The target is MobC, a relaxosome protein involved in plasmid mobilization. Its binding site lies mostly along helices and combines a long run of nonpolar side chains with several polar and charged ones.

Target sequence: MREKRDEIIILRTTKAEKNRIYEKMLGMGIRSLSAYIRKMALDGYCLHLDLKELQRMAYLLQMCSNNLNQYAKAANENGRVYAADMEDLRHRLDELIEIGRQILSRLAEL

The binder is an 83-residue miniprotein that meets this site with two helices.

Starting design, the first lead: GKEKRDKEIKKLFKTMFDIFEEMEELEEEVFEVVEKESSSSDDDDDDDGSSKTSKLLTKLQKLINKAASLVKYLSKVVKKILS

Co-folded model of the target and the binder:
Amino acid sequence: MREKRDEIIILRTTKAEKNRIYEKMLGMGIRSLSAYIRKMALDGYCLHLDLKELQRMAYLLQMCSNNLNQYAKAANENGRVYAADMEDLRHRLDELIEIGRQILSRLAEL
Amino acid sequence: GKEKRDKEIKKLFKTMFDIFEEMEELEEEVFEVVEKESSSSDDDDDDDGSSKTSKLLTKLQKLINKAASLVKYLSKVVKKILS
């Protein structure tokens, strides 16, 4: 019927890490360490996200936005956008969209 | 509290999925318009092509800026969780 909690997980921490875990647990009003750890491990988002990859994505998006602004100004002023610039933009956009979908798909599996 | 944070995170991911789908659709629209402009050599008696390209590029830029802002916000949320 109901599964019993018969399995054991052992976690080693530094003293500072342990103190911070207790602080966060108590700040949420949770008084059981095992309940807190299970909740964060099972219900947490972004557990597999590399913060470095998110920061890189934000940087690449900002660079592409800056280039788009310049292309939009040129199109507005001169009525033309150069083919080489558009091919560069397409390559960058395709790459960004693929990377973003890979990251979001990993999160959806969690 | 915690329930509100979990709801906010789910909203962020759904919004990001929607934005990336919209980016791909808009990218296709931009390049369709640009391709038509380059193939219609001398019969562009009206300035719709040039104005349409500029409007679509601006719309795409705004969408990319929105994505960048959301990614930066998500990075801050993840950083707080990991700290």

Every structure and outcome here is a computed view of the interface, and none is a laboratory measurement.

## Mutant 1

Problem: What does F31Q/L74F, one mutation in each helix, do to the starting design?

Solution: It is predicted to be harmless. Binder Gln31 keeps phenylalanine's contact with target Arg90 but gives up Met86 and Leu89, while binder Phe74 reaches target Leu49 as well as Leu54. Loss and gain may cancel, or both may matter little. The starting design remains the current lead.

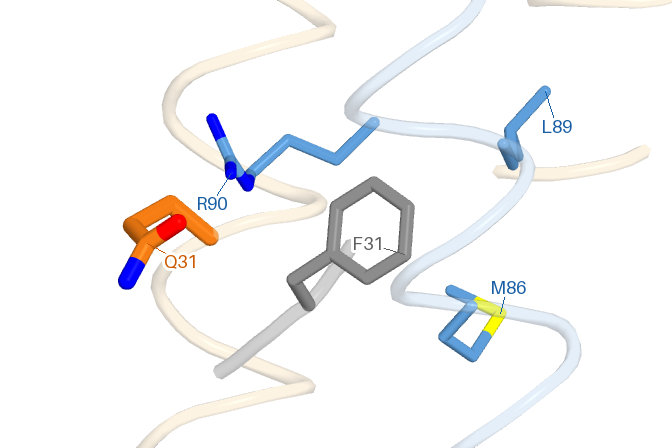
F31Q near target Met86, Leu89 and Arg90, with the old side chain gray, the new one orange and target residues blue. The close-ups each come from a single predicted structure, whose polar contacts are dashed; some don't hold up in repeat predictions, and the text doesn't count them.

## Mutant 2

Problem: How does S50V, in helix 2, fare?

Solution: Predicted affinity increases. Serine's hydrogen bond to the backbone of target Ala75 is lost, but valine rests against Ala75 and the target's loop residues Gly79, Arg80 and Val81. Broader nonpolar contact probably outweighs that bond. S50V is carried forward.

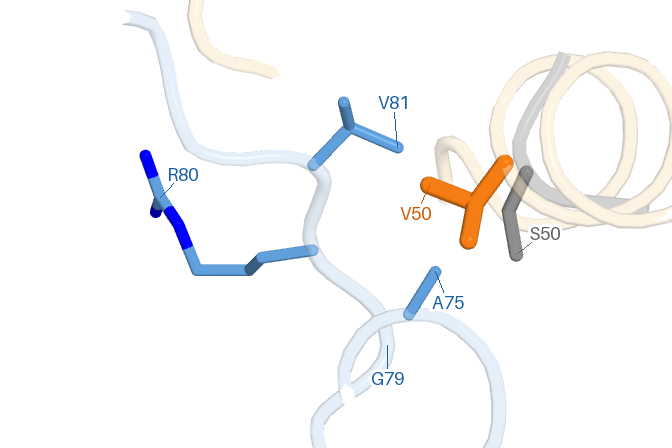
S50V beside target Ala75, Gly79, Arg80 and Val81.

## Mutant 3

Problem: How does F31N/S75G compare with the current lead?

Solution: Predicted affinity is essentially unchanged, so the lead stands. Binder Asn31 retains only target Arg90, again suggesting that the ring is dispensable. Binder position 75, in helix 2, merely grazes target Leu51 and Leu54 as either serine or glycine.

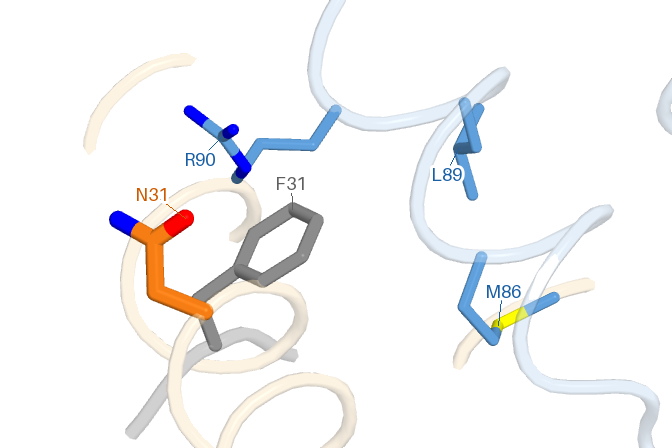
F31N with target Met86, Leu89 and Arg90.

## Mutant 4

Problem: What follows from F31W/A67K?

Solution: The pair is predicted to be very harmful and is dropped. No reliable binding pose emerges, so the new contacts are unknown. In the lead, binder Ala67 lies against target Leu61, where a long, charged lysine may fit poorly. Tryptophan's bulk could also be responsible.

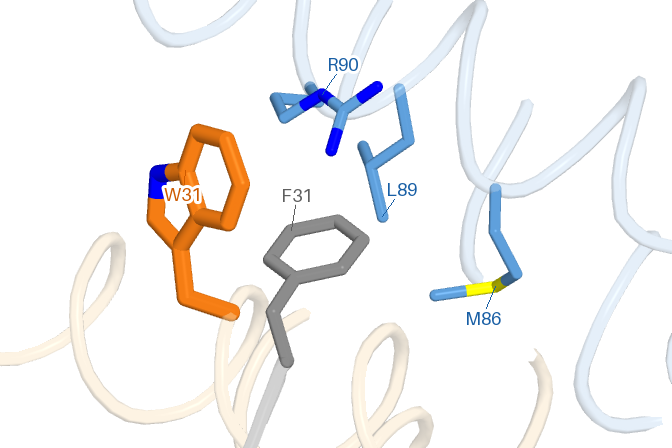
F31W with target Met86, Leu89 and Arg90.

## Mutant 5

Problem: What is the effect of F13D, in helix 1?

Solution: Predicted affinity decreases sharply. Binder Phe13 sits against target Leu104 and Leu107, whereas the mutant cannot be placed with confidence. Burying a carboxylate among leucines is probably costly, since they cannot replace the water it sheds. The lead stands.

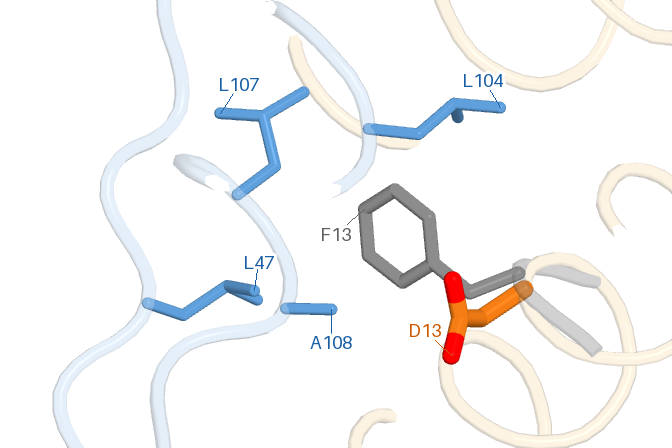
F13D laid onto the earlier pose, near target Leu47, Leu104, Leu107 and Ala108.

## Mutant 6

Problem: Does F17M/A67I change predicted affinity?

Solution: Yes, predicted affinity decreases, and neither mutation is kept. Binder Met17, in helix 1, holds target Leu104 but loses phenylalanine's contact with Ala108. Binder Ile67 meets target Leu61 just as alanine does. Either the lost ring or the added bulk could be the cause.

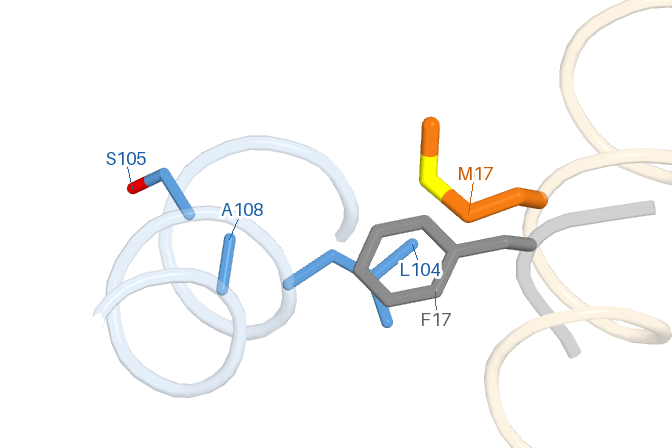
F17M near target Leu104, Ser105 and Ala108.

## Mutant 7

Problem: What happens with F13V/S54A?

Solution: The pair is predicted to be helpful and joins the lead. Binder Val13 keeps target Leu104 but loses Leu107, and binder Ala54, in helix 2, forfeits serine's hydrogen bond to target Asn76. These losses do not explain the gain, though new contacts elsewhere, such as binder Met23 with target Ile97, may contribute.

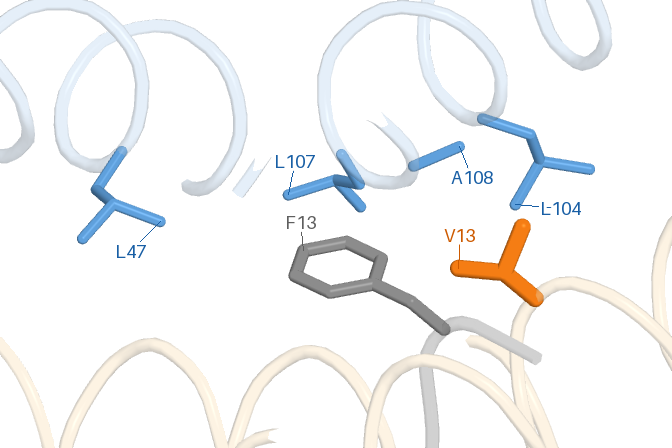
F13V with target Leu47, Leu104, Leu107 and Ala108.

## Mutant 8

Problem: How does the current lead respond to L60N, in helix 2?

Solution: A large decrease in predicted affinity rules this mutant out. Both leucine and asparagine touch target Leu68, but the polar amide probably lacks hydrogen-bond partners there. Packing shifts elsewhere too, with binder Val71 leaving target Leu54.

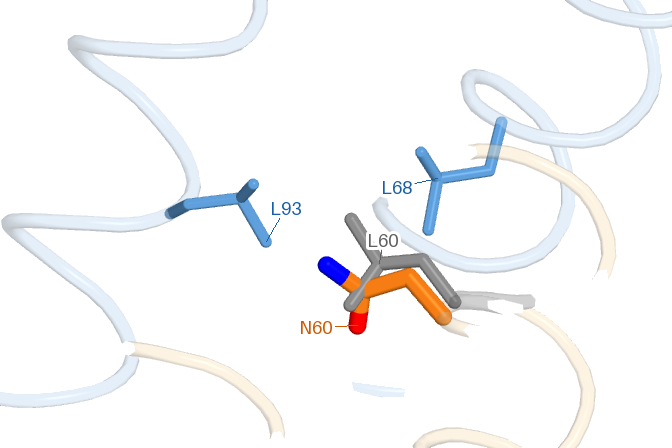
L60N beside target Leu68 and Leu93.

## Mutant 9

Problem: What comes of E21D/T53Y?

Solution: Predicted affinity increases, giving a new lead. In helix 1, binder Asp21 forms a salt bridge with target Arg101, which glutamate only brushes. In helix 2, binder Tyr53 covers target Ala75 in addition to threonine's partner, Val81. Charge pairing, wider packing or both may account for the gain.

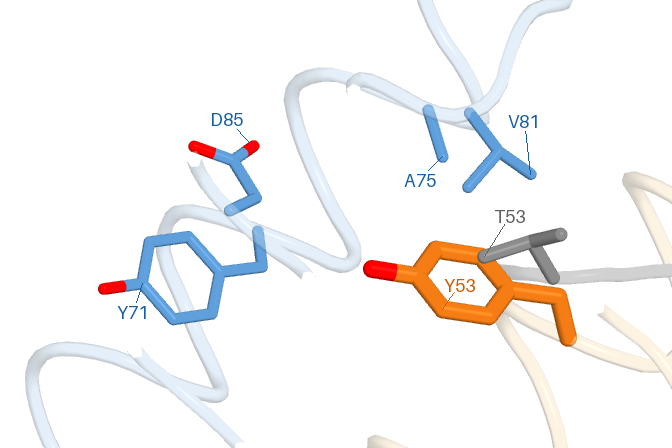
T53Y among target Tyr71, Ala75, Val81 and Asp85.

## Mutant 10

Problem: Where does F17L/L57F stand against the current lead?

Solution: It is predicted to be harmful and is set aside. Binder Leu17 keeps target Leu104 and adds Arg101. Binder Phe57, in helix 2, keeps target Tyr71 and Ala72 and adds Leu68, Val81 and Met86. However, binder Val34, Val50 and Tyr53 each lose contact, suggesting that the new ring displaces its neighbors.

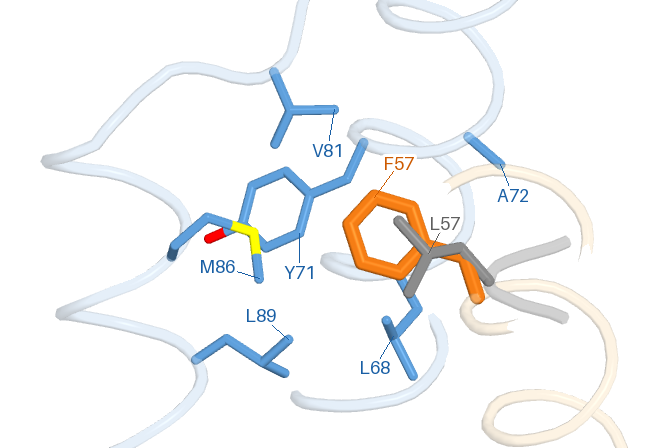
L57F among target Leu68, Tyr71, Ala72, Val81 and Met86.

## Mutant 11

Problem: What about F17Q/L57W, at the same positions?

Solution: Predicted affinity decreases greatly, so the lead stays. Binder Trp57 trades target Tyr71 and Ala72 for Val81 and Met86, while binder Gln17 puts a polar side chain against target Leu104. Crowding and mismatched polarity are both plausible causes.

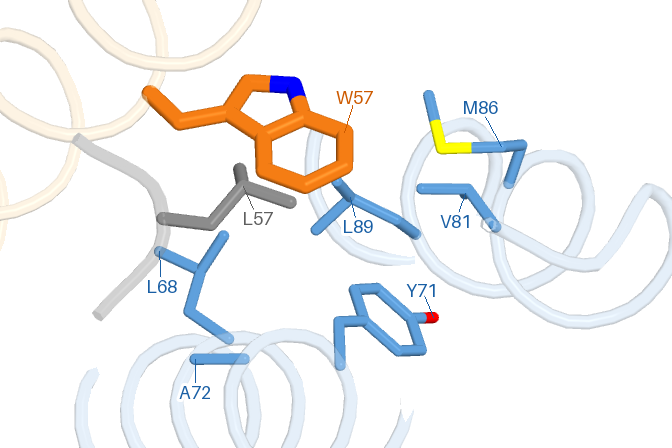
L57W with target Tyr71, Ala72, Val81 and Met86.

## Mutant 12

Problem: How does F20L/V34I, both in helix 1, turn out?

Solution: It is predicted to be harmless, but is not adopted. Binder Leu20 keeps target Met57, Gly100 and Leu104, exchanging Ile97 for Arg101. Binder Ile34, like valine, touches target Val81 and Met86. Similar nonpolar coverage seems sufficient.

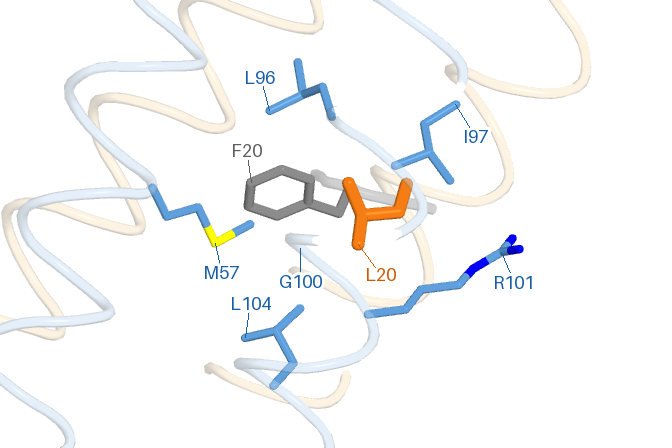
F20L among target Met57, Ile97, Gly100, Arg101 and Leu104.

## Mutant 13

Problem: What does V34E/L57Y do?

Solution: Predicted affinity decreases, and the lead is retained. Binder Glu34 loses target Val81 and hardly reaches Met86. Binder Tyr57 adds target Leu68, Met86 and Leu89, but binder Tyr53 leaves target Ala75. A charge on a nonpolar patch, an oversized ring or both may be to blame.

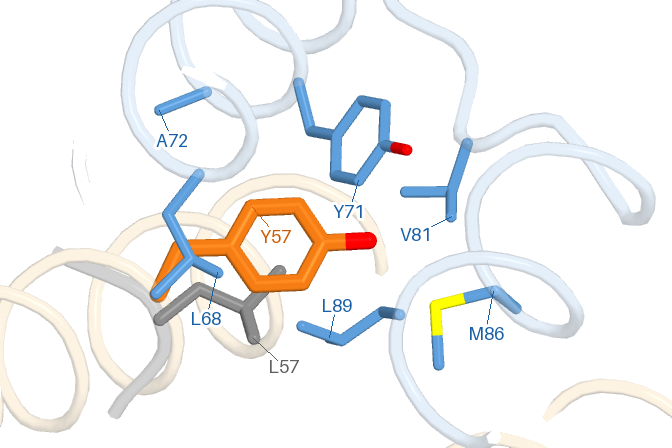
L57Y near target Leu68, Tyr71, Ala72, Met86 and Leu89.

## Mutant 14

Problem: What results from I9V/F31E, in helix 1?

Solution: Predicted affinity holds steady, leaving the lead in place. Binder position 9 has little target contact either way. Binder Glu31 replaces packing against target Met86 and Arg90 with a salt bridge to that arginine, apparently an even trade.

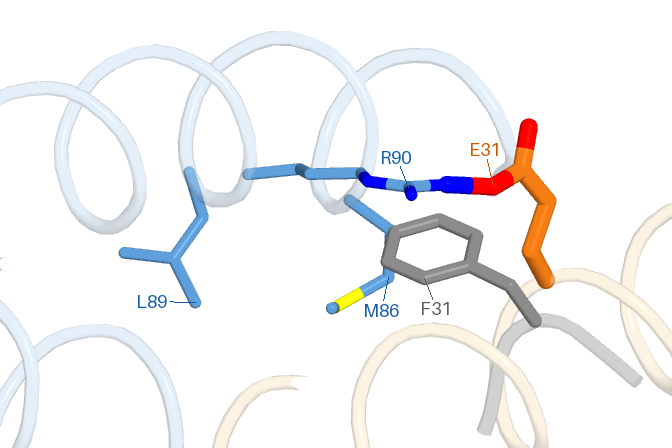
F31E beside target Met86, Leu89 and Arg90.

## Mutant 15

Problem: Does E27R/V50Y change predicted affinity?

Solution: Not appreciably, so the lead stands. In helix 1, binder Arg27 turns a like-charge encounter with target Asp94 into a salt bridge and also reaches Ile97. Binder Tyr50 adds target Asn76 to valine's contacts. These favorable-looking changes do not explain the flat result.

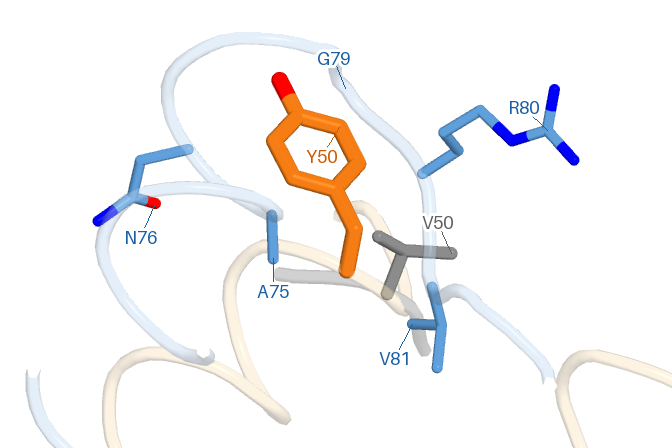
V50Y with target Ala75, Asn76, Gly79, Arg80 and Val81.

## Mutant 16

Problem: How does M23I/A68L fare?

Solution: The pair is predicted to be helpful and is kept. In helix 1, binder Ile23 preserves methionine's contact with target Ile97. In helix 2, binder Leu68 extends beyond alanine's partner, target Leu61, to Ala58 and Gln62. Filling that space may help, although neither mutation is tested alone.

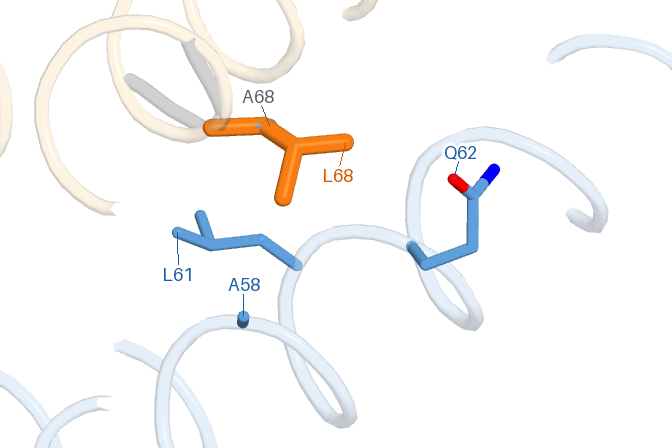
A68L near target Ala58, Leu61 and Gln62, with the old binder laid onto the new pose.

## What the predictions favor

Mutant 16 is the best design overall, carrying F13V/E21D/M23I/S50V/T53Y/S54A/A68L. Its predicted affinity is far above that of the starting design, and its interface is modelled with confidence.

Final sequence: GKEKRDKEIKKLVKTMFDIFDEIEELEEEVFEVVEKESSSSDDDDDDDGVSKYAKLLTKLQKLINKALSLVKYLSKVVKKILS

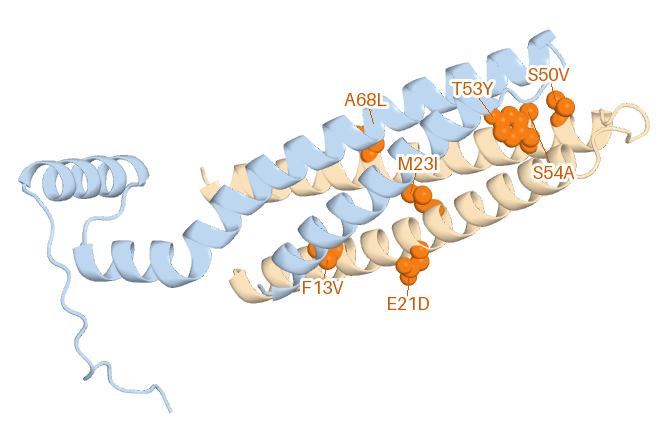
The final complex, with the target pale blue, the binder pale orange and side chains that differ from the start as orange spheres.

The predictions favor a largely nonpolar face across both binder helices. On helix 1, Val13, Phe17, Phe20 and Ile23 cover the surface around target Ile97, Leu104 and Leu107, while binder Asp21 and Glu24 pair with target Arg101.

On helix 2, Val50 and Tyr53 cover target Ala75 and the nearby loop. Aliphatic side chains at binder positions 57, 60, 64, 68 and 71 follow the target helix bearing Leu61 and Leu68, and binder Gln61 and Asn65 hydrogen-bond to target Ser65.

The clearest things to avoid in the binder are aspartate at 13 and asparagine at 60, both polar residues facing leucines. Aromatics at 57, replacements for Phe17, larger residues at 67, glutamate at 34 and tryptophan at 31 also look unfavorable, though each appears only in double mutants. Binder position 31 tolerates glutamine, asparagine or glutamate, and an extra contact or salt bridge does not by itself ensure higher predicted affinity.